Student: What surface does this nanobody cover on its target, the phosphocarrier protein HPr from Synechococcales?
The target sequence is: MTLTRTVRLSADNGLHARPAVRVTQLVRSFCCAVEISLDAAGPWIDAGSIVKLMAGRLLPGSLVHLRATGTDAEAALTALVSLLGDGPSEGESPSNASGH
The starting nanobody is: EVQLQASGGGLVQAGGSLRLSCAASGRTDSIITMAWFRQAPGKEREFVTAIWWEFGATSYTDSVKGRFTISRDNAKNTVYLEMNSLKPEDTAVYYCATAGTYGPRGVRSSESYDYWGQGTQVTVSS

Predicted starting complex, target first:
Amino acid sequence: MTLTRTVRLSADNGLHARPAVRVTQLVRSFCCAVEISLDAAGPWIDAGSIVKLMAGRLLPGSLVHLRATGTDAEAALTALVSLLGDGPSEGESPSNASGH
Amino acid sequence: EVQLQASGGGLVQAGGSLRLSCAASGRTDSIITMAWFRQAPGKEREFVTAIWWEFGATSYTDSVKGRFTISRDNAKNTVYLEMNSLKPEDTAVYYCATAGTYGPRGVRSSESYDYWGQGTQVTVSS
Repeated sequence: MTLTRTVRLSADNGLHARPAVRVTQLVRSFCCAVEISLDAAGPWIDAGSIVKLMAGRLLPGSLVHLRATGTDAEAALTALVSLLGDGPSEGESPSNASGH
Repeated sequence: EVQLQASGGGLVQAGGSLRLSCAASGRTDSIITMAWFRQAPGKEREFVTAIWWEFGATSYTDSVKGRFTISRDNAKNTVYLEMNSLKPEDTAVYYCATAGTYGPRGVRSSESYDYWGQGTQVTVSS
């Protein structure tokens, strides 16, 4: 089951060294695979890899797409939207109503 | 250091319900995750459920999904395990555990946890 979300990276949350460590540690704590992309069509970056995250040049203010597959997918996406964003906006809803 | 006190176990018939509690004391400001594990006689200790403290996100082993619910009370530094539709195979000593890091092995591994409660017995009769 694959779930998707979008989130705008906050001004403080470009994915360079220190924030990338926090993201990878969080992602790895869930039983699922998580990927991130600047475009819904990809390319998709393994969010559990600090090297790949830093190479992705995901700048503050970017709108990013998250997708997760596995047992903890919903929990992982909920936590990541909270960690990465400025807070949920009422205009941004999860794309998944039925578990995708 | 963190001290954990688990309680709420008991004997219940199949189909019944129990609520376990795990109260944390000591340096509770360092809690990042809390989890429940269980160990049945003759078996290895196994993961049941965890909660990511900051986010309220939760994870469950497959055999308990839909039947068990973990929750937290931040003001009391306490987690609860609501166990419904109990089955004889849920019989075990239930342990709570906590960690101040996510750990490289994730929340489902007992090796990720630094502090453990003494456990509470849950017995489910047919």

Tutor: It covers two helical stretches and their neighboring loops. The target's Leu26, Phe30, Ala75, Ala79 and Leu83 offer nonpolar surface, while Gln25, Ser29 and Asp72 offer polar groups. The binder meets them with CDR2 and CDR3. Numbering is sequential along each chain, without an antibody scheme. All structures and outcomes here are computational predictions, not experimental measurements.

Student: What happens on changing the binder's phenylalanine 55 to leucine?

Tutor: The calculation strongly disfavors it. In CDR2, Phe55 lies against the target's Leu26, Ala79, Ser82 and Leu83; with leucine, the binder cannot be placed reliably. Leucine is also hydrophobic, so this patch probably needs the breadth of a flat ring.

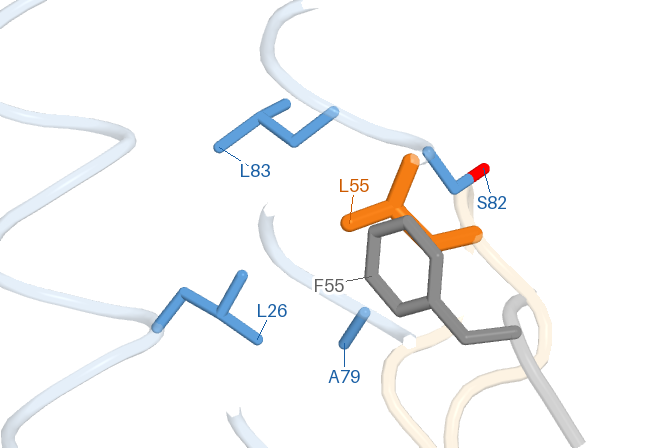
Phenylalanine 55 to leucine beside Leu26, Ala79, Ser82 and Leu83, with the old side chain gray, the new one orange and the target's residues blue. Here and below, any dashes link polar atoms that lie close in one sampled model; the text follows the consensus of the predictions, so the two can differ.

Student: And glutamate 54 to lysine with arginine 108 to tyrosine?

Tutor: That scores far below the running best, still the starting design, and its placement is uncertain. Glu54 only grazes the target's Arg22, while Arg108 in CDR3 touches Cys31 and forms a salt bridge with Asp72. Lysine might repel Arg22 and tyrosine cannot supply the bridge, so either could be responsible.

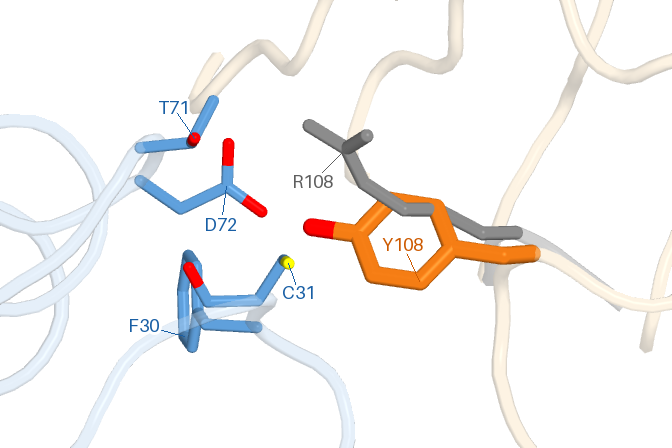
Arginine 108 to tyrosine, overlaid on the earlier pose, near the target's Phe30, Cys31, Thr71 and Asp72.

Student: What about phenylalanine 55 to tyrosine and serine 59 to arginine?

Tutor: The pair is heavily disfavored, with no dependable binding position. Tyrosine keeps a ring for the Leu26 patch, but arginine replaces a small CDR2 side chain that hydrogen bonds to the target's Asp72. It may be too long despite its complementary charge, though the changes are not separated here.

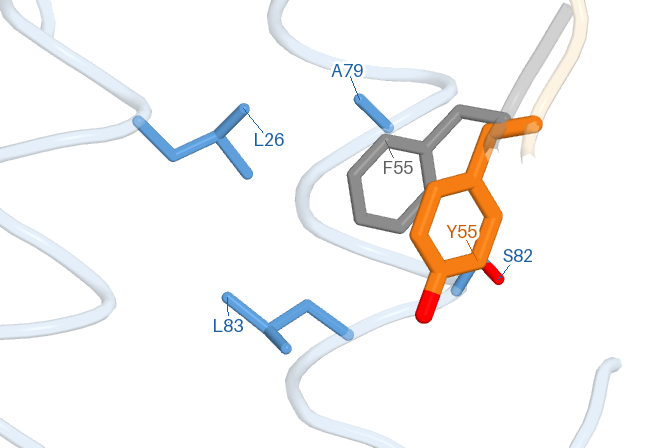
Phenylalanine 55 to tyrosine, overlaid on the earlier pose, beside the target's Leu26, Ala79, Ser82 and Leu83.

Student: Serine 59 to histidine, together with tyrosine 102 to leucine?

Tutor: This scores far lower, and the modelled complex is unreliable. Besides replacing the serine that bonds to Asp72, it removes a CDR3 ring resting on the target's Gln25, Leu26 and Ser29. Either loss could matter.

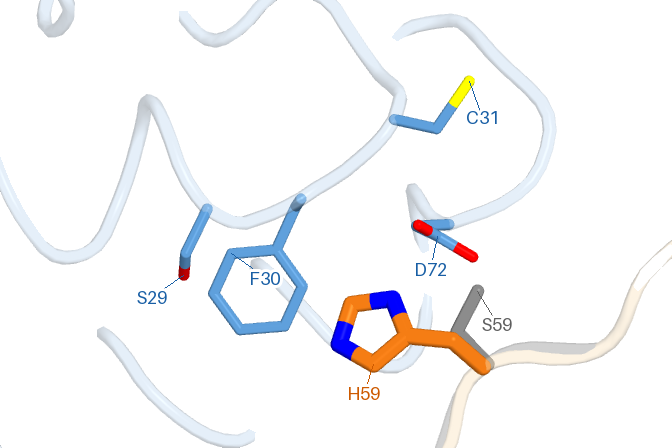
Serine 59 to histidine, overlaid on the earlier pose, near the target's Ser29, Phe30, Cys31 and Asp72.

Student: How do glycine 100 to threonine and glycine 106 to proline fare?

Tutor: The calculation favors them, and this becomes the running best. Position 100 has no lasting target contact before or after. Gly106 only skims the target's Arg28 and Ser29, whereas proline settles against Ser29. Replacing two flexible glycines may also steady CDR3, but their individual shares are unknown.

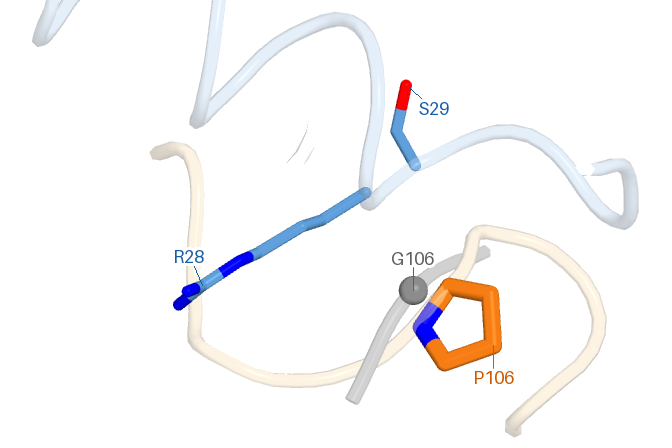
Glycine 106 to proline beside the target's Arg28 and Ser29.

Student: What follows from threonine 33 to valine, proline 104 to glycine and serine 109 to asparagine?

Tutor: The design scores above the running best, so all three are carried forward. Position 33 in CDR1 and position 109 in CDR3 remain out of steady contact, and Gly104 gains only a faint touch on the target's Arg28. The contacts do little to explain the gain.

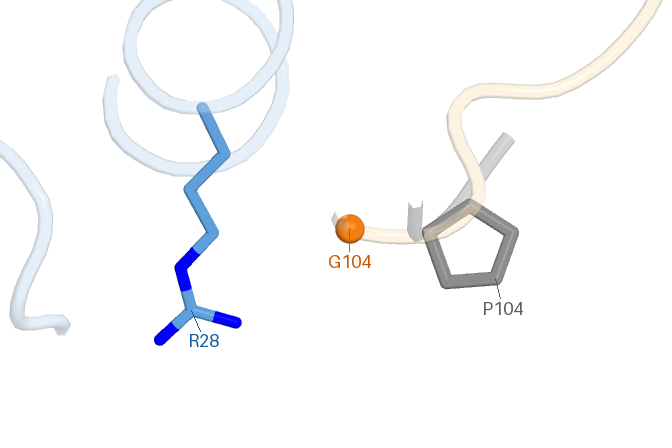
Proline 104 to glycine near the target's Arg28.

Student: Now phenylalanine 55 to tyrosine, valine 107 to glycine and arginine 108 to glycine?

Tutor: These are strongly disfavored. Tyr55 keeps the patch and adds a hydrogen bond to the target's Arg22. However, position 107 loses its backbone hydrogen bond to Ser29, and position 108 loses the Asp72 salt bridge and its contacts with Cys31 and Thr71. The binder shifts: its Trp52 gains contacts, while its Tyr102 leaves Leu26. Two adjacent glycines plausibly loosen CDR3's hold.

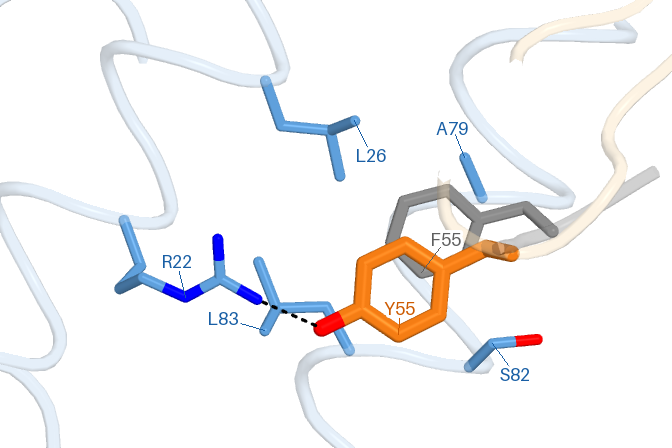
Phenylalanine 55 to tyrosine among the target's Arg22, Leu26, Ala79, Ser82 and Leu83.

Student: And serine 110 to proline alone?

Tutor: It scores about level with the running best and is not kept. Neither residue at this CDR3 position makes steady contact with the target.

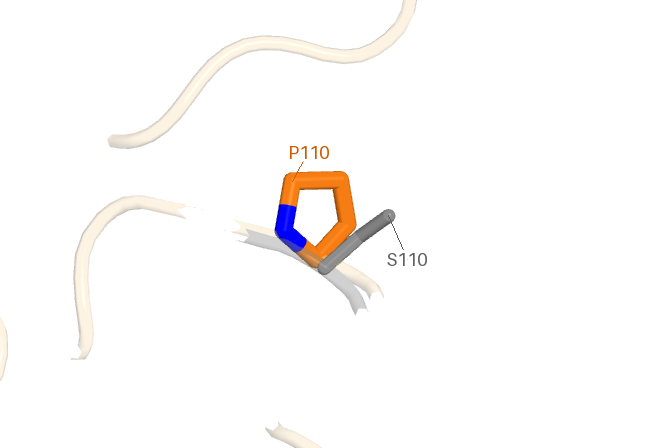
Serine 110 to proline, with no target residue close enough to draw.

Student: What about phenylalanine 55 to tryptophan with arginine 108 to histidine?

Tutor: That lands far below the running best. Tryptophan touches the target's Leu26 and Ala79 but misses Ser82 and Leu83, so a larger ring need not cover more. Histidine, shorter and mostly neutral, keeps Cys31 but loses Thr71 and the Asp72 salt bridge. A new contact between the binder's Pro106 and Cys31 does not compensate.

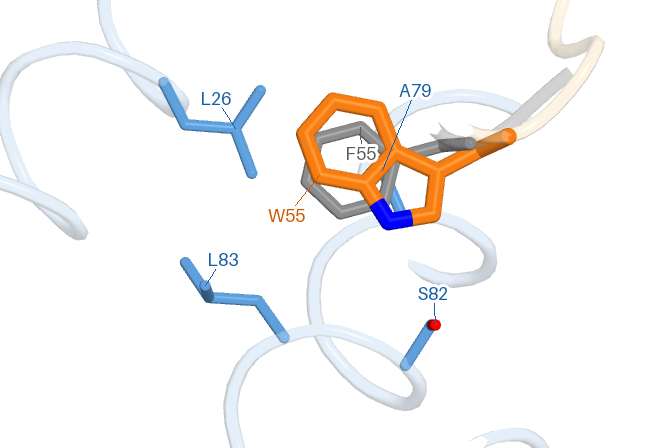
Phenylalanine 55 to tryptophan beside the target's Leu26, Ala79, Ser82 and Leu83.

Student: And phenylalanine 55 to valine with arginine 108 to asparagine?

Tutor: The calculation disfavors this by a wide margin. Valine reaches only Ala79 of the target's patch, and asparagine retains only Cys31, with no salt bridge. Both look too short for their roles.

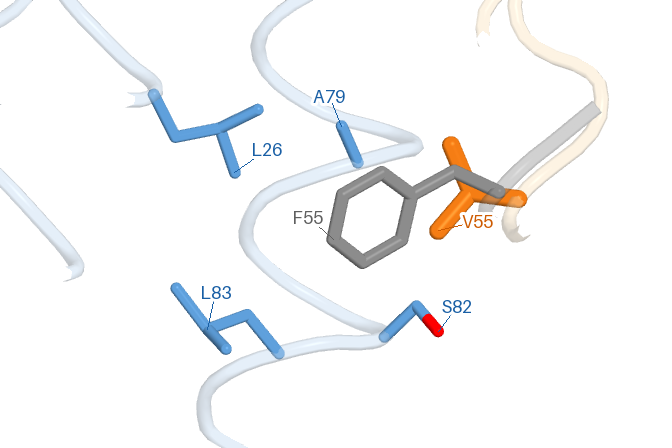
Phenylalanine 55 to valine beside the target's Leu26, Ala79, Ser82 and Leu83.

Student: What does arginine 105 to lysine do?

Tutor: It scores much the same, so Arg105 stays. Both positive side chains merely brush the target's Arg28 and Ser29, leaving little to gain or lose.

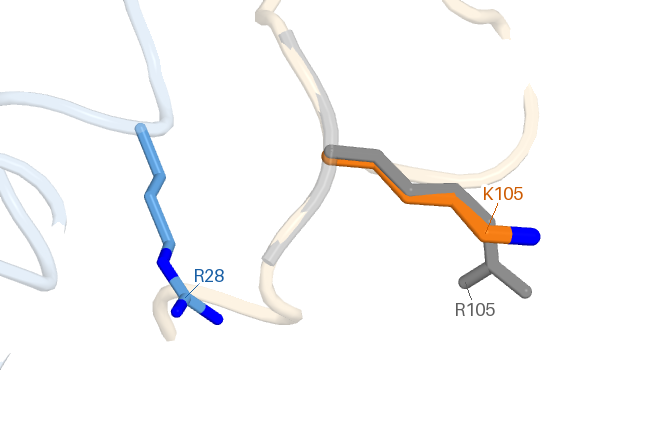
Arginine 105 to lysine near the target's Arg28.

Student: Phenylalanine 55 to tryptophan, with arginine 105 to phenylalanine?

Tutor: This is strongly disfavored and yields no trustworthy placement. Arg105 has only marginal contacts, so suspicion falls on tryptophan fitting the Leu26 patch poorly. A hydrophobic ring at 105 could also disturb the loop, however.

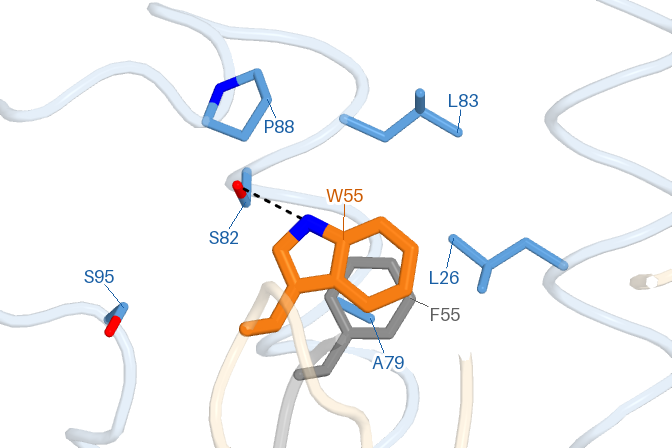
Phenylalanine 55 to tryptophan near the target's Leu26, Ala79, Ser82, Leu83, Pro88 and Ser95.

Student: How about isoleucine 32 to valine and glycine 103 to serine?

Tutor: Together they score above the running best, and both are kept. Neither the CDR1 position nor the CDR3 position holds a target contact before or after. An effect on loop shape is possible, but the contacts give no explanation.

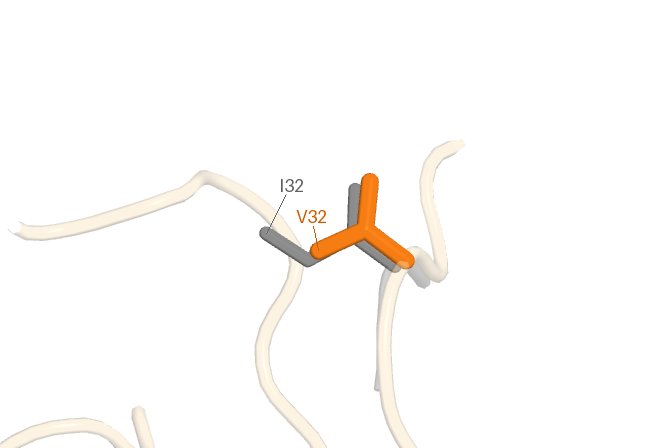
Isoleucine 32 to valine, with no target residue close enough to draw.

Student: And tyrosine 113 to leucine?

Tutor: It is favored and joins the running best. This CDR3 position stays off the target, yet contacts shift elsewhere. The binder's Ala57 gains Thr78, and Pro106 gains Phe30 and Cys31. Meanwhile Phe55 loses Ser82, and Val107 stops nestling against Ser29 but keeps its backbone bond. The smaller side chain may let the loops seat differently.

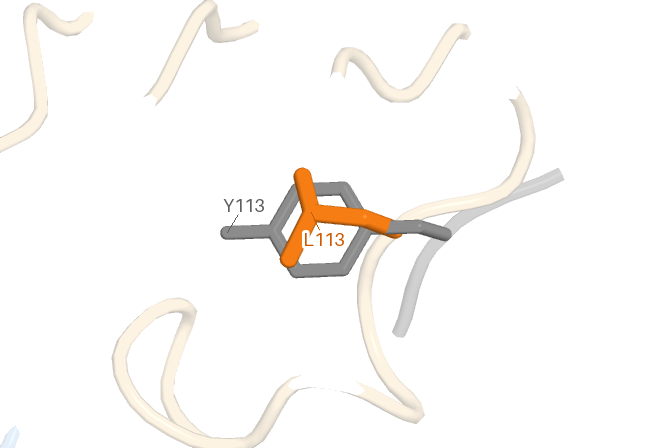
Tyrosine 113 to leucine, with no target residue close enough to draw.

Student: What of phenylalanine 55 to valine, serine 59 to tyrosine and valine 107 to asparagine?

Tutor: That design scores far lower, and where it sits is unclear. It removes the ring from the target's Leu26, Ala79 and Leu83, puts bulk where serine bonds to Asp72, and alters the residue whose backbone bonds to Ser29. No single change can be blamed.

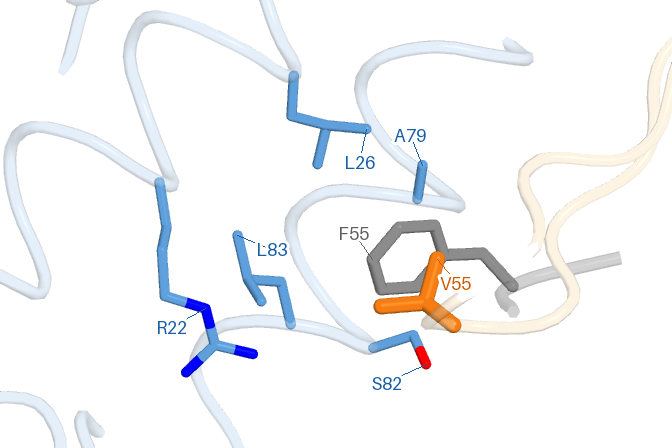
Phenylalanine 55 to valine near the target's Arg22, Leu26, Ala79, Ser82 and Leu83.

Student: Threonine 101 to lysine and glutamate 111 to lysine?

Tutor: The calculation has no real preference, and neither is kept. Both CDR3 positions remain without steady target contact, which may be why the added positive charge is tolerated. The binder's Phe55 regains Ser82, while Pro106 loses Phe30.

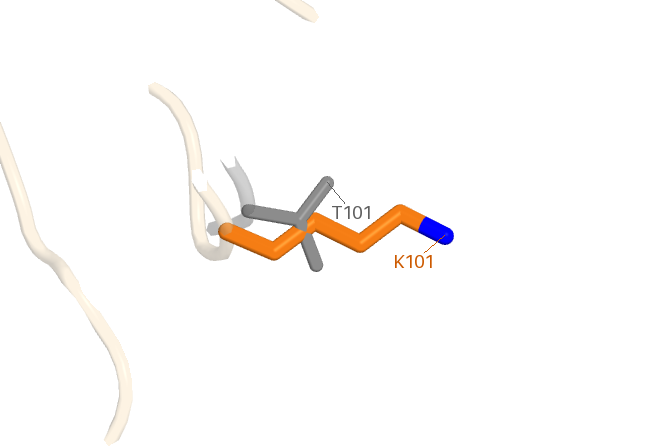
Threonine 101 to lysine, with no target residue close enough to draw.

Student: What happens with phenylalanine 55 to tyrosine and glycine 104 to aspartate?

Tutor: They score about even with the running best, which stays as it is. Tyrosine covers the target's Leu26, Ala79 and Leu83 and adds Ser82, and aspartate turns a glancing contact with Arg28 into a salt bridge. An exposed bridge may barely repay the cost of shedding water. Tyrosine seems acceptable here, suggesting that its companion changes drove the earlier declines.

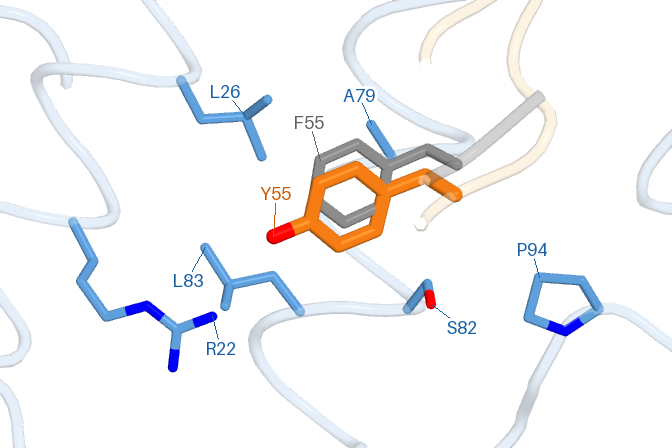
Phenylalanine 55 to tyrosine near the target's Arg22, Leu26, Ala79, Ser82, Leu83 and Pro94.

Student: And serine 110 to proline, made on the current running best?

Tutor: Again it scores essentially level and is left out. The position still has no steady target contact, and the loop appears to accommodate either residue.

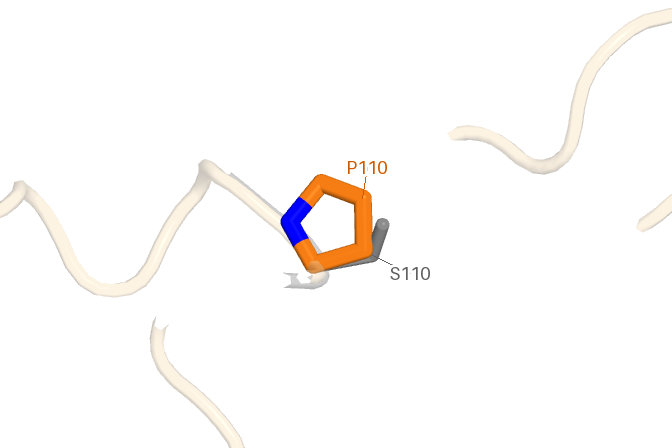
Serine 110 to proline, with no target residue near enough to show.

Student: What about tyrosine 102 to glycine with valine 107 to isoleucine?

Tutor: The pair is heavily disfavored. Tyr102 covers the target's Gln25, Leu26 and Ser29, whereas glycine scarcely reaches Gln25. Isoleucine preserves the backbone bond to Ser29, and Phe55 regains Ser82, so the missing ring is the likelier cause.

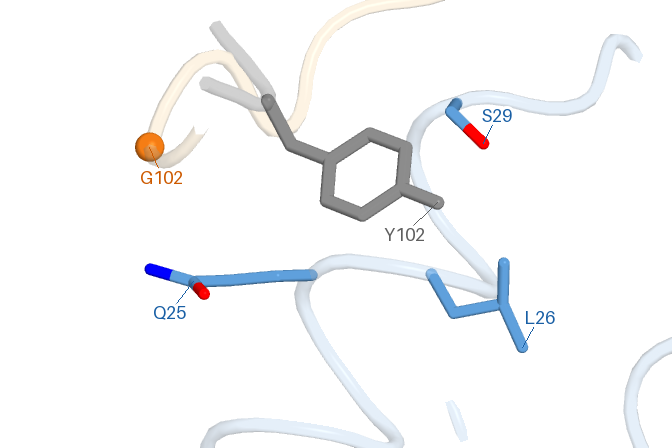
Tyrosine 102 to glycine beside the target's Gln25, Leu26 and Ser29.

Student: Which design comes out best overall?

Tutor: The one completed by tyrosine 113 to leucine, which also carries Val32, Val33, Thr100, Ser103, Gly104, Pro106 and Asn109. It scores far above the start, with a confidently predicted interface.
Its sequence is: EVQLQASGGGLVQAGGSLRLSCAASGRTDSIVVMAWFRQAPGKEREFVTAIWWEFGATSYTDSVKGRFTISRDNAKNTVYLEMNSLKPEDTAVYYCATATTYSGRPVRNSESLDYWGQGTQVTVSS

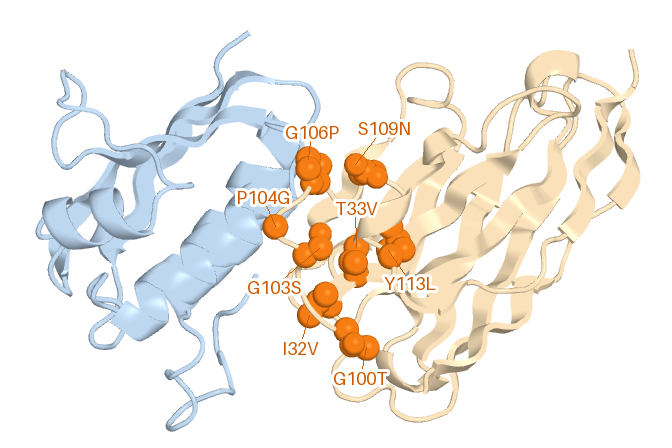
The whole final complex, with the target pale blue, the binder pale orange and the side chains that differ from the start as orange spheres.

Student: So what does this target want from a binder?

Tutor: The predictions favor phenylalanine at binder position 55, over the target's Leu26, Ala79 and Leu83, with tyrosine apparently tolerated. They favor keeping the Tyr102 ring over Gln25, Leu26 and Ser29. Trp52 hydrogen bonds to Ser29 and leans on Phe30, Val107 offers its backbone to Ser29, and Pro106 covers Phe30 and Cys31. Small Ala57 fits against Ala75, Thr78 and Ala79.

Around these, the target's Asp72 is met by small, polar Ser59 and long, positive Arg108, and its Arg22 forms a salt bridge with Glu54.

The calculation argues against leucine at 55. It also disfavors designs with valine or tryptophan there, bulk at 59, lysine at 54, no ring at 102 or no arginine at 108, although those changes always come with others. The predicted gains come from keeping the main contacts and adjusting the loop residues around them.